The target is an SRPBCC family protein.

Target sequence: MPWFRSKRNGPSGVPSLFTVRNSRVVPAEPHAVWNLIRPAEKARLLNSDIVQTFSAPAQPEVGGAIECFLAVVDGEEQFSAIVVLEEIENRLAVVRNWGSHDPLSRQEYHLAPSGEGTELTLISFFSHGPDAPVSLEKHQAGHHAWNEEYLTAVERYFTGV

Starting binder: MSEEKKEVVKALERAIEALEKNKKDKYRFDPDKSDSSDSDVRERFYKFLEKLQDSLEQEDDED

The two are predicted to dock like this:
């Protein structure tokens, strides 16, 4: 679905690009964190709403891999996808994200050793323009919240499950 | 078309072809999901990927 613009695709205001950043030190070495967050089929370990995943090719690859999710939220199915743009094992993943209802976005996952753990940093890129249904602040808060829930899920995986 | 968008389009084309032709060595569903329900799940992801491809083709061609 295109970005929910008006029926006219002409000279309406152009969205600007924004970022949010969230970080947390999680109590696992970078390779353990990496093996939890890559490949995307592992997302079911972090998010119980995800009921099915799909990948092509069958094994993870950079520069041609797409990884998809089917989630059920409040009885509604939601499809989403990522394309892996860059991947450096145990250090960096850069993806493009799509959802059935979401605009195109970019997400970066940065891993750095921090003591015996890993500093996991999520950087989300999103567009926001004058026709958006919510304020920029609410849009930013939503991305911050999603990132914090993700970081909490990763932390919980290593601390209490 | 930007290099990033070319990469995305390529990934979509390969995935759509793999699903359409049921090239099972070229895609993977969540582990242990190789039963009769696989054809229904395959069709649903195929339709989603086609919609995504259509959306990307409509964006722009200013590069």
């Amino acid at each position: 679905m295109p970005w929910f613009r008006s029926k006219r695709n002409g000279p309406s205001g152009v969205p600007s690009l924004f970022t949010v950043r969230n970080s947390r030190v999680v109590p696992a070495e970078p390779h353990a964190v990496w093996n939890l967050i890559r490949p995307a089929e592992k997302a079911r370990l972090l998010n119980s709403d995800i009921v099915q995943t799909f990948s092509a090719p069958a094994q993870p690859e950079v520069g041609g891999a797409i990884e998809c999710f089917l989630a059920v939220v409040d009885g509604e199915e939601q499809f989403s996808a990522i394309v892996v743009l860059e991947e450096i094992e145990n250090r960096l993943a850069v993806v493009r994200n799509w959802g059935s209802h979401d605009p195109l976005s970019r997400q970066e996952y940065h891993l750095a050793p921090s003591g015996e753990g890993t500093e996991l940093t999520l950087i989300s890129f999103f567009s926001h323009g004058p026709d958006a249904p919510v304020s920029l602040e609410k849009h930013q808060a939503g991305h911050h919240a999603w990132n914090e829930e993700y970081l909490t899920a990763v932390e919980r995986y290593f601390t209490g499950v | 078309m930007s290099e990033e968008k070319k990469e995305v389009v390529k990934a979509l084309e390969r995935a759509i072809e793999a699903l359409e032709k049921n090239k099972k060595d070229k895609y993977r569903f969540d582990p242990d999901k190789s039963d009769s329900s696989d054809s229904d799940v395959r069709e649903r992801f195929y339709k989603f990927l086609e919609k995504l491809q259509d959306s990307l083709e409509q964006e722009d061609d200013e590069d």

Nothing here was measured in a lab: all structures and effects on binding are a model's predictions.

## Design 1

By the model's reckoning, Y27V+F29L+D30S+Q53L binds more weakly than the starting design, our first running best. In the binder's short strand, S30 trades a salt bridge with target R44 for a hydrogen bond, while the smaller V27 loses target A56. Either loss could contribute.

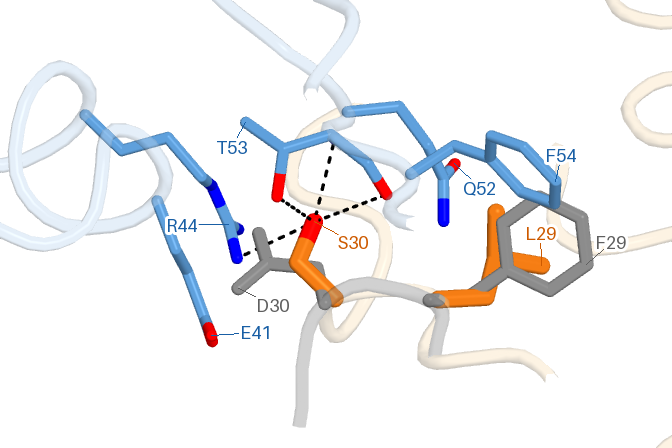
D30S and F29L beside target R44, Q52, T53 and F54, with old side chains gray, new ones orange and target residues blue. These views use one predicted model apiece and draw its polar contacts as dashes; the text counts only contacts that most of the models share.

## Design 2

The predicted effect of D25H+F48L on binding is neutral, and it is not kept. In the second helix, L48 holds target F79 but loses S80 and A81. Binder L49 and L52 now reach F79, which may compensate.

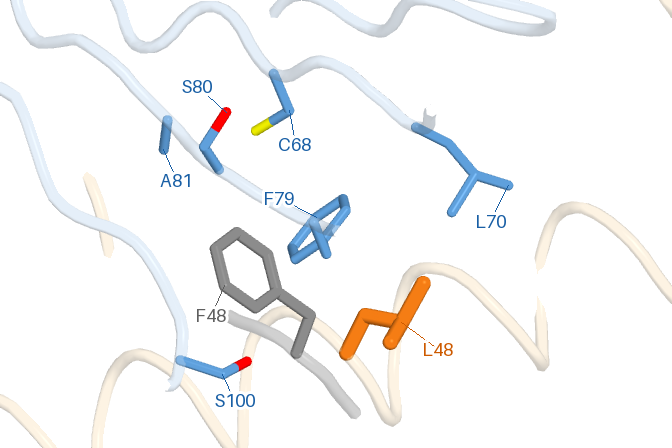
F48L near target F79, S80 and A81.

## Design 3

For K33L+L49M, the computed verdict is detrimental. Loop residue L33 settles against target R44, V51 and Q52, and M49 adds target I66 and C68. These added contacts do not explain the decline.

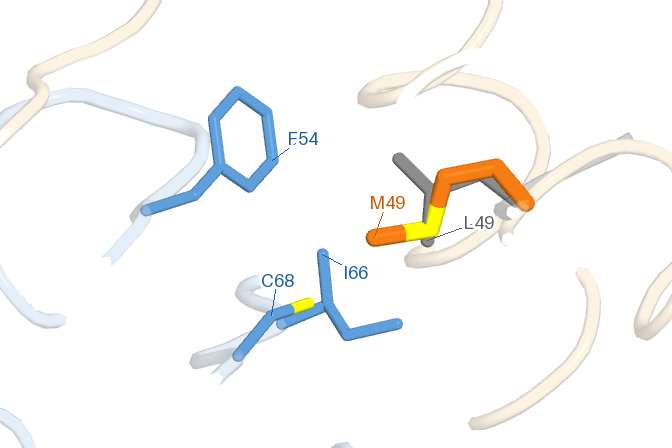
L49M with target F54, I66 and C68.

## Design 4

Against the running best, Y27I+R28N+R44Y+L52I is predicted to be far worse. The model cannot place this binder reliably. Both arginines formed salt bridges, binder R28 with target E41 and binder R44 with target E77, so removing their charges may be costly.

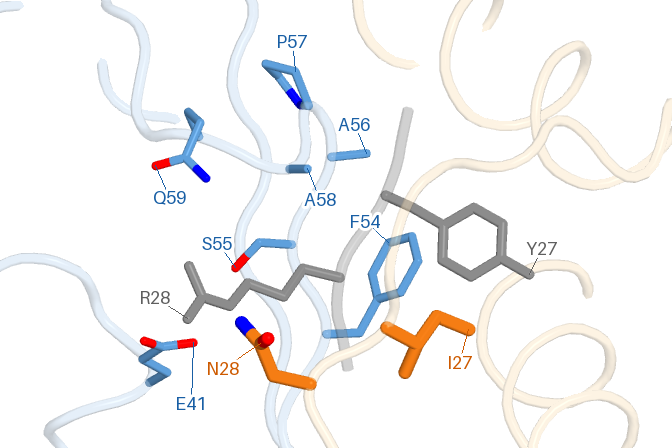
R28N and Y27I, overlaid on the earlier design's pose, near target E41, F54 and A56.

## Design 5

The model makes D30P+K33E a weaker binder than the running best. Binder D30 paired its backbone with target T53 and its charge with target R44. Proline, with neither an amide hydrogen nor a charge, loses both bonds. Position 33 still only grazes target Q52.

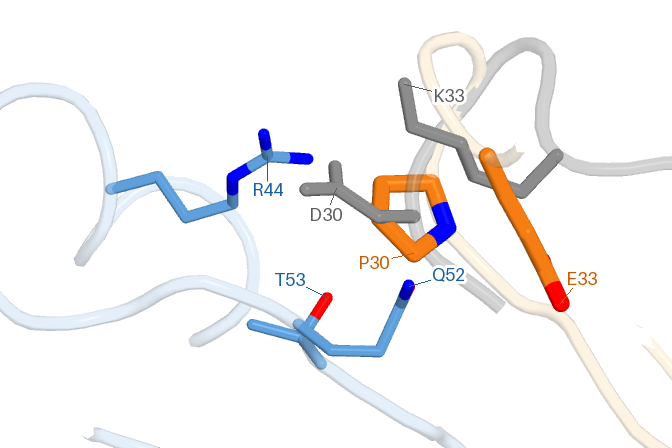
D30P and K33E beside target R44, Q52 and T53.

## Design 6

V8F+Y27Q+F29D+F45L has a strongly unfavorable predicted effect, and no dependable binding position emerges. Three aromatic rings that lay against target F54 disappear together, two replaced by polar groups that probably suit this oily patch poorly.

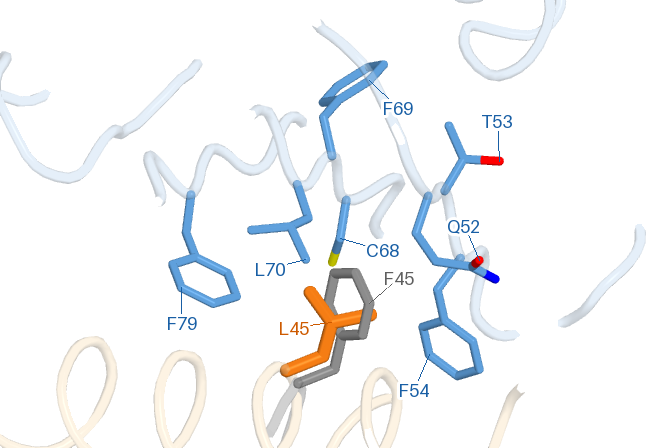
F45L with target Q52, F54, C68 and F79.

## Design 7

The model judges Y27L+F48G detrimental. L27 still meets target F54 and A56, but G48 gives up nearly all contact with target F79, S80 and A81. Glycine also tends to loosen helices, making it the likelier cause.

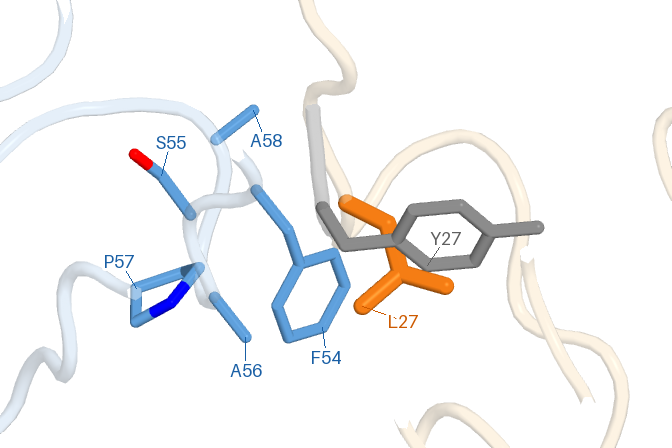
Y27L beside target F54 and A56.

## Design 8

R44Y+F45L computes as much worse than the running best. Binder F45 spanned target Q52, F54, C68, F69 and F79, whereas leucine reaches only F54. Y44 finds target Q52 and L70 but forfeits the salt bridge to E77. Both losses may matter.

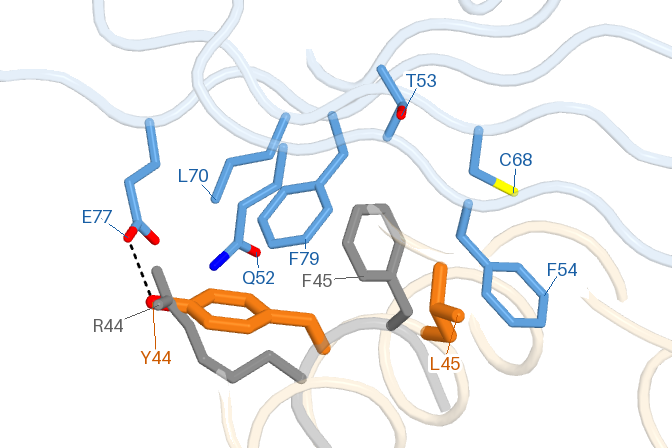
F45L and R44Y among target Q52, F54, L70 and E77.

## Design 9

A11F+A15Y+K26M+F48M is expected to bind far more weakly than the running best. Two first-helix alanines facing the target become large rings, and the binder shifts, with its E4 losing target L85 and R106. Crowding is plausible, though M48 also leaves target S80 and A81.

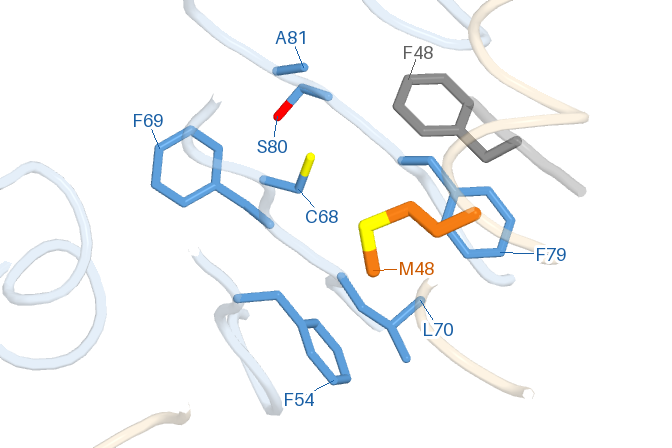
F48M with target F54, C68, F79, S80 and A81.

## Design 10

The modelled effect of V8I+A11I+D32S+F45W is favorable, and it becomes the running best. W45 keeps the phenylalanine's partners, adds target T53 and L70, and hydrogen bonds to target Q52, which a phenyl ring cannot do. In the first helix, I11 adds target I66, while I8 retains target V83, R96 and W98. S32 makes no lasting contact. Fuller packing probably helps, but no single change can claim the gain.

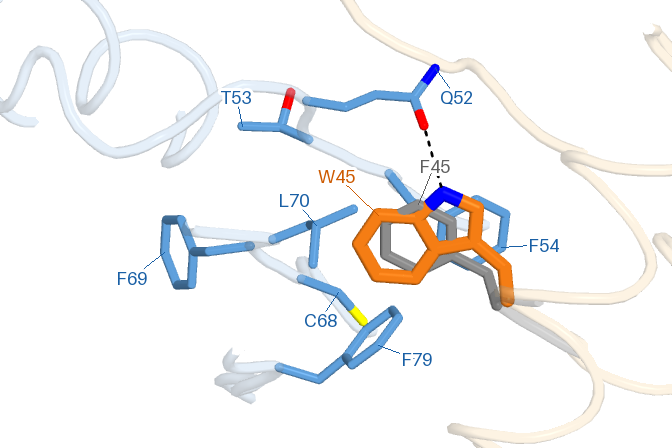
F45W among target Q52, T53, F54, L70 and F79.

## Design 11

For E4L+W45N, the predicted verdict is severely detrimental, and the binder's placement becomes uncertain. Small, polar asparagine is unlikely to cover the tryptophan's broad patch, and leucine cannot replace binder E4's salt bridge to target R96.

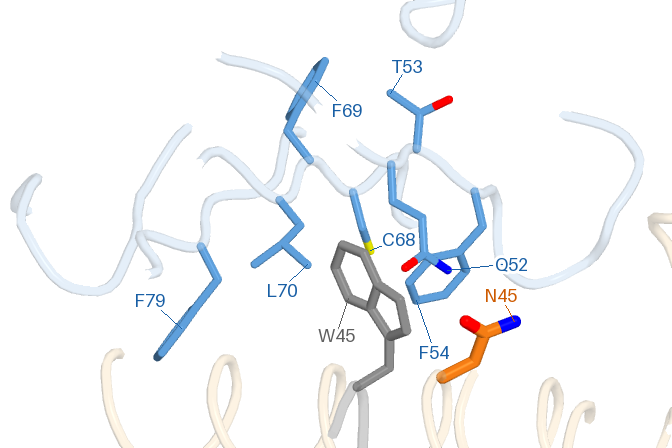
W45N with target Q52, F54, C68 and F79.

## Design 12

Next to the running best, A15L+P31E+S34M+L52A comes out far worse in the model. E31 loses the proline's contacts with target R44 and Q52, and A52 keeps target W98 but drops G99. Closer packing by L15 and M34 apparently cannot compensate.

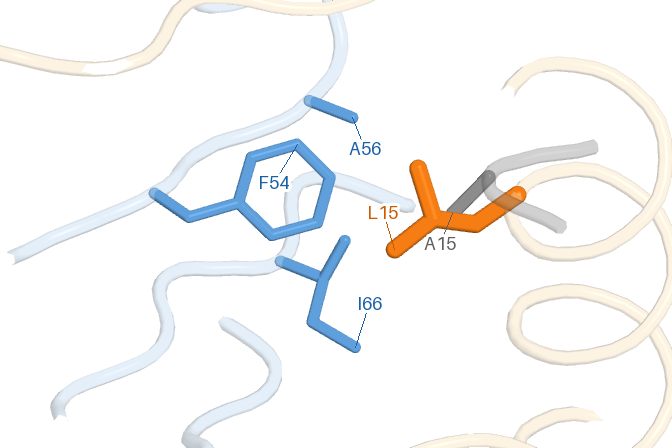
A15L beside target F54, A56 and I66.

## Design 13

By the model's estimate, L12W+R14S+F29Q+R44K is a much weaker binder than the running best. The binder moves, with W12 losing target I66 and Q29 losing target Q52 and F54. K44 preserves the salt bridge to target E77, so lost hydrophobic packing seems the likelier problem.

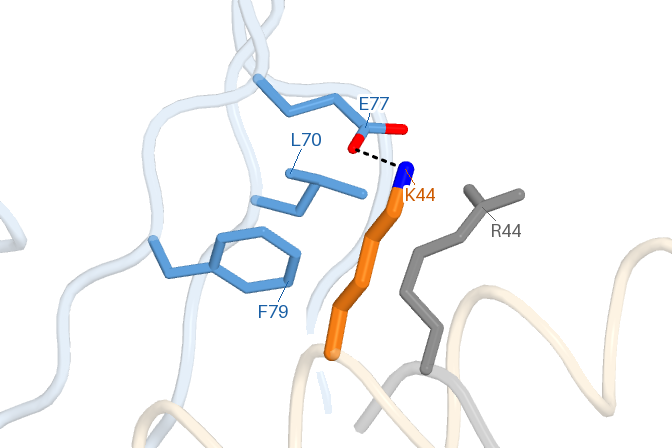
Binder R44K near target L70, E77 and F79.

## Design 14

D30S+E59Q is predicted to be neutral for binding, so the running best stands. S30 keeps the backbone pairing with target T53 and hydrogen bonds to target R44, while Q59 picks up target P103 and L104. The pairing may matter more at position 30 than the charge does.

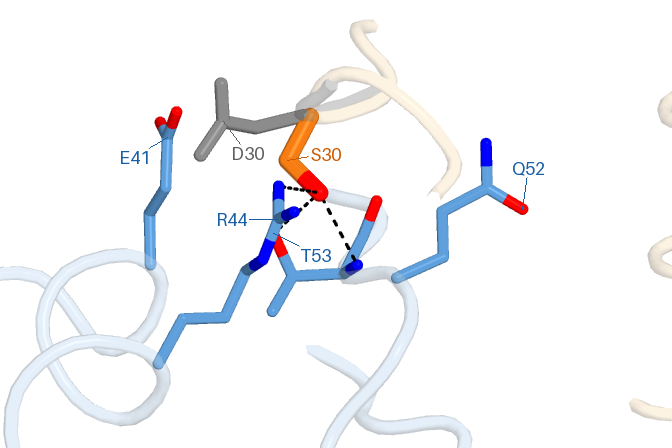
D30S with target E41, R44, Q52 and T53.

## Design 15

The model finds I8L+L19I+Y27V+L52M highly detrimental. The changes look mild, yet L8 loses target R96, V27 loses target A56 and M52 loses target G99. Shape seems to count here as well as hydrophobicity.

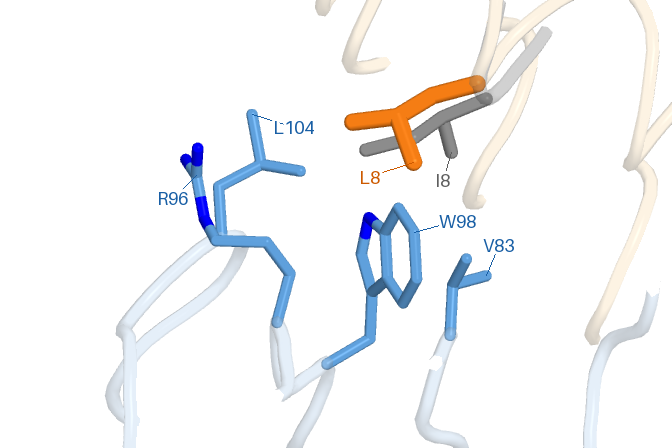
I8L near target V83, R96 and W98.

## Design 16

Compared with the running best, E4K+A15S+R28Y+F29H is predicted to fare far worse. The binder repositions, and the salt bridges from its residues 4, 28 and 30 to target R96, E41 and R44 all vanish. Target R96 may also repel the new lysine.

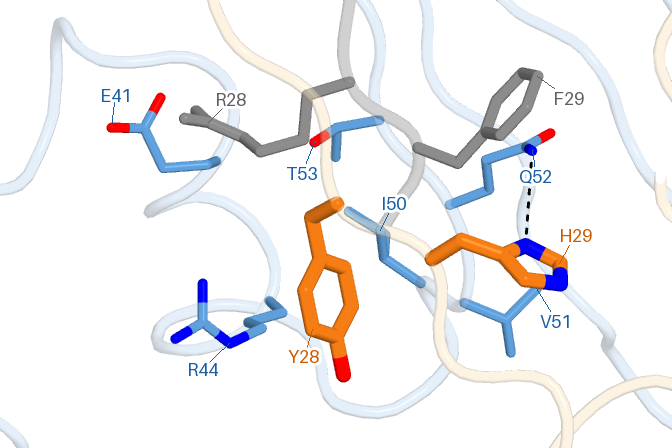
R28Y and F29H near target R44, V51 and Q52, with the old binder overlaid on the new pose.

## Design 17

The model expects R28E+P31D+S34A+F48Q to bind much more weakly than the running best. E28 keeps its backbone bond to target S55, but its reversed charge cannot pair with target E41. D31 only brushes the proline's former partners, and Q48 retains just target F79.

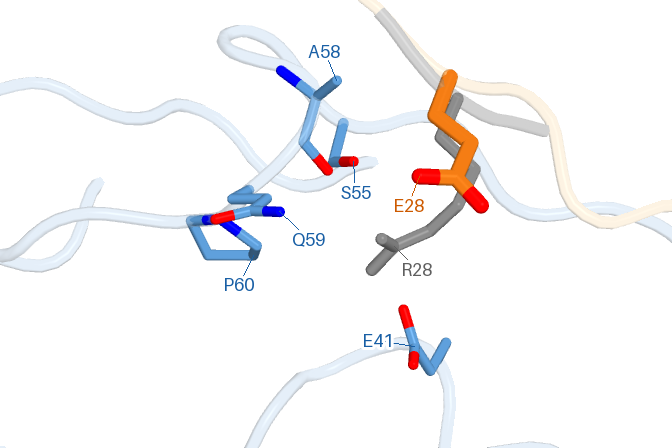
R28E beside target E41, S55 and A58.

## Design 18

F29L+L56V has a favorable computed effect and becomes the running best. L29 touches target Q52 and F54 as phenylalanine did, while V56, in the second helix, keeps target W98 and loses L104. The contacts offer no clear reason for the gain.

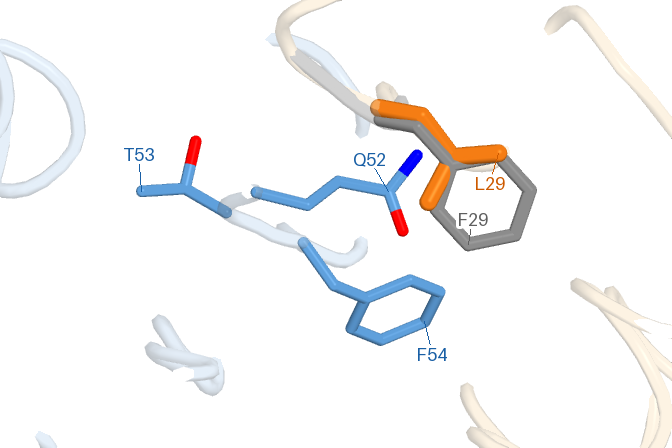
F29L with target Q52, T53 and F54.

## Design 19

The model's verdict on E4Y+Y27F+R28Y+E59D is strongly detrimental. F27 keeps the tyrosine's partners, but the binder shifts and sheds salt bridges: position 4 to target R96 and R106, 28 to target E41, and 59 to target R96. These losses probably add up.

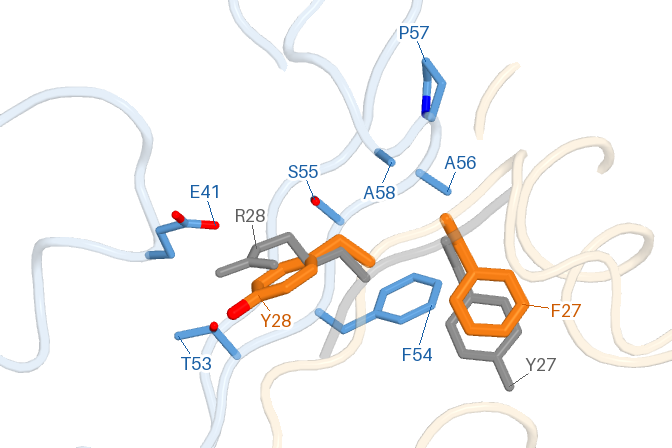
R28Y and Y27F near target E41, F54, S55 and A56.

## What this target wants

The best design overall is design 18, which carries V8I+A11I+F29L+D32S+F45W+L56V and is predicted to bind far better than the start, with a confidently modelled interface.

Final binder: MSEEKKEIVKILERAIEALEKNKKDKYRLDPSKSDSSDSDVRERWYKFLEKLQDSVEQEDDED

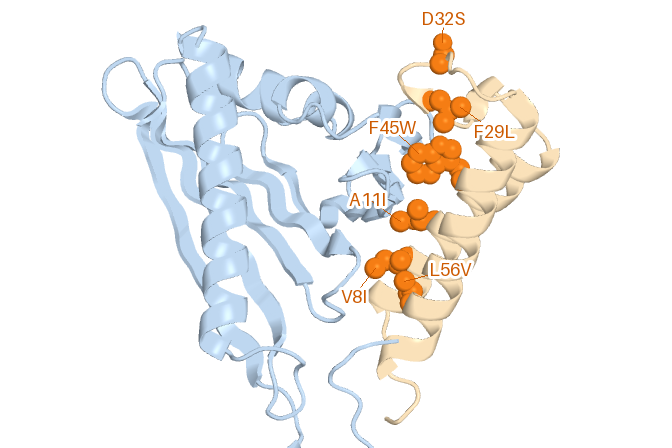
The final complex, with the target pale blue, the binder pale orange and side chains that differ from the start as orange spheres.

The predictions favor well-fitted hydrophobic cover over the target's strands. Binder W45 spans the patch around target F54, C68 and F79, with F48 beside it, while Y27 and L29 also meet F54. Binder I8 and I11 cover target V83 and its neighbors, and binder L52 and V56 rest on target W98. Leucine appears acceptable at 48, but every design with a polar residue at 29, 45 or 48 fares much worse.

Around this core, the model prefers a binder strand whose residues 28 and 30 pair with the backbone of target S55 and T53. It also favors complementary charges: glutamate at binder position 4 for target R96 and R106, and positive side chains at binder positions 28 and 44 for target E41 and E77.

Because the changes come in groups, lessons about single positions remain inferences. With that caution, the predictions argue against shrinking binder residue 45, proline at 30, glycine at 48, large rings at 11 and 15 together, and removing or reversing the charges at 4, 28 and 44.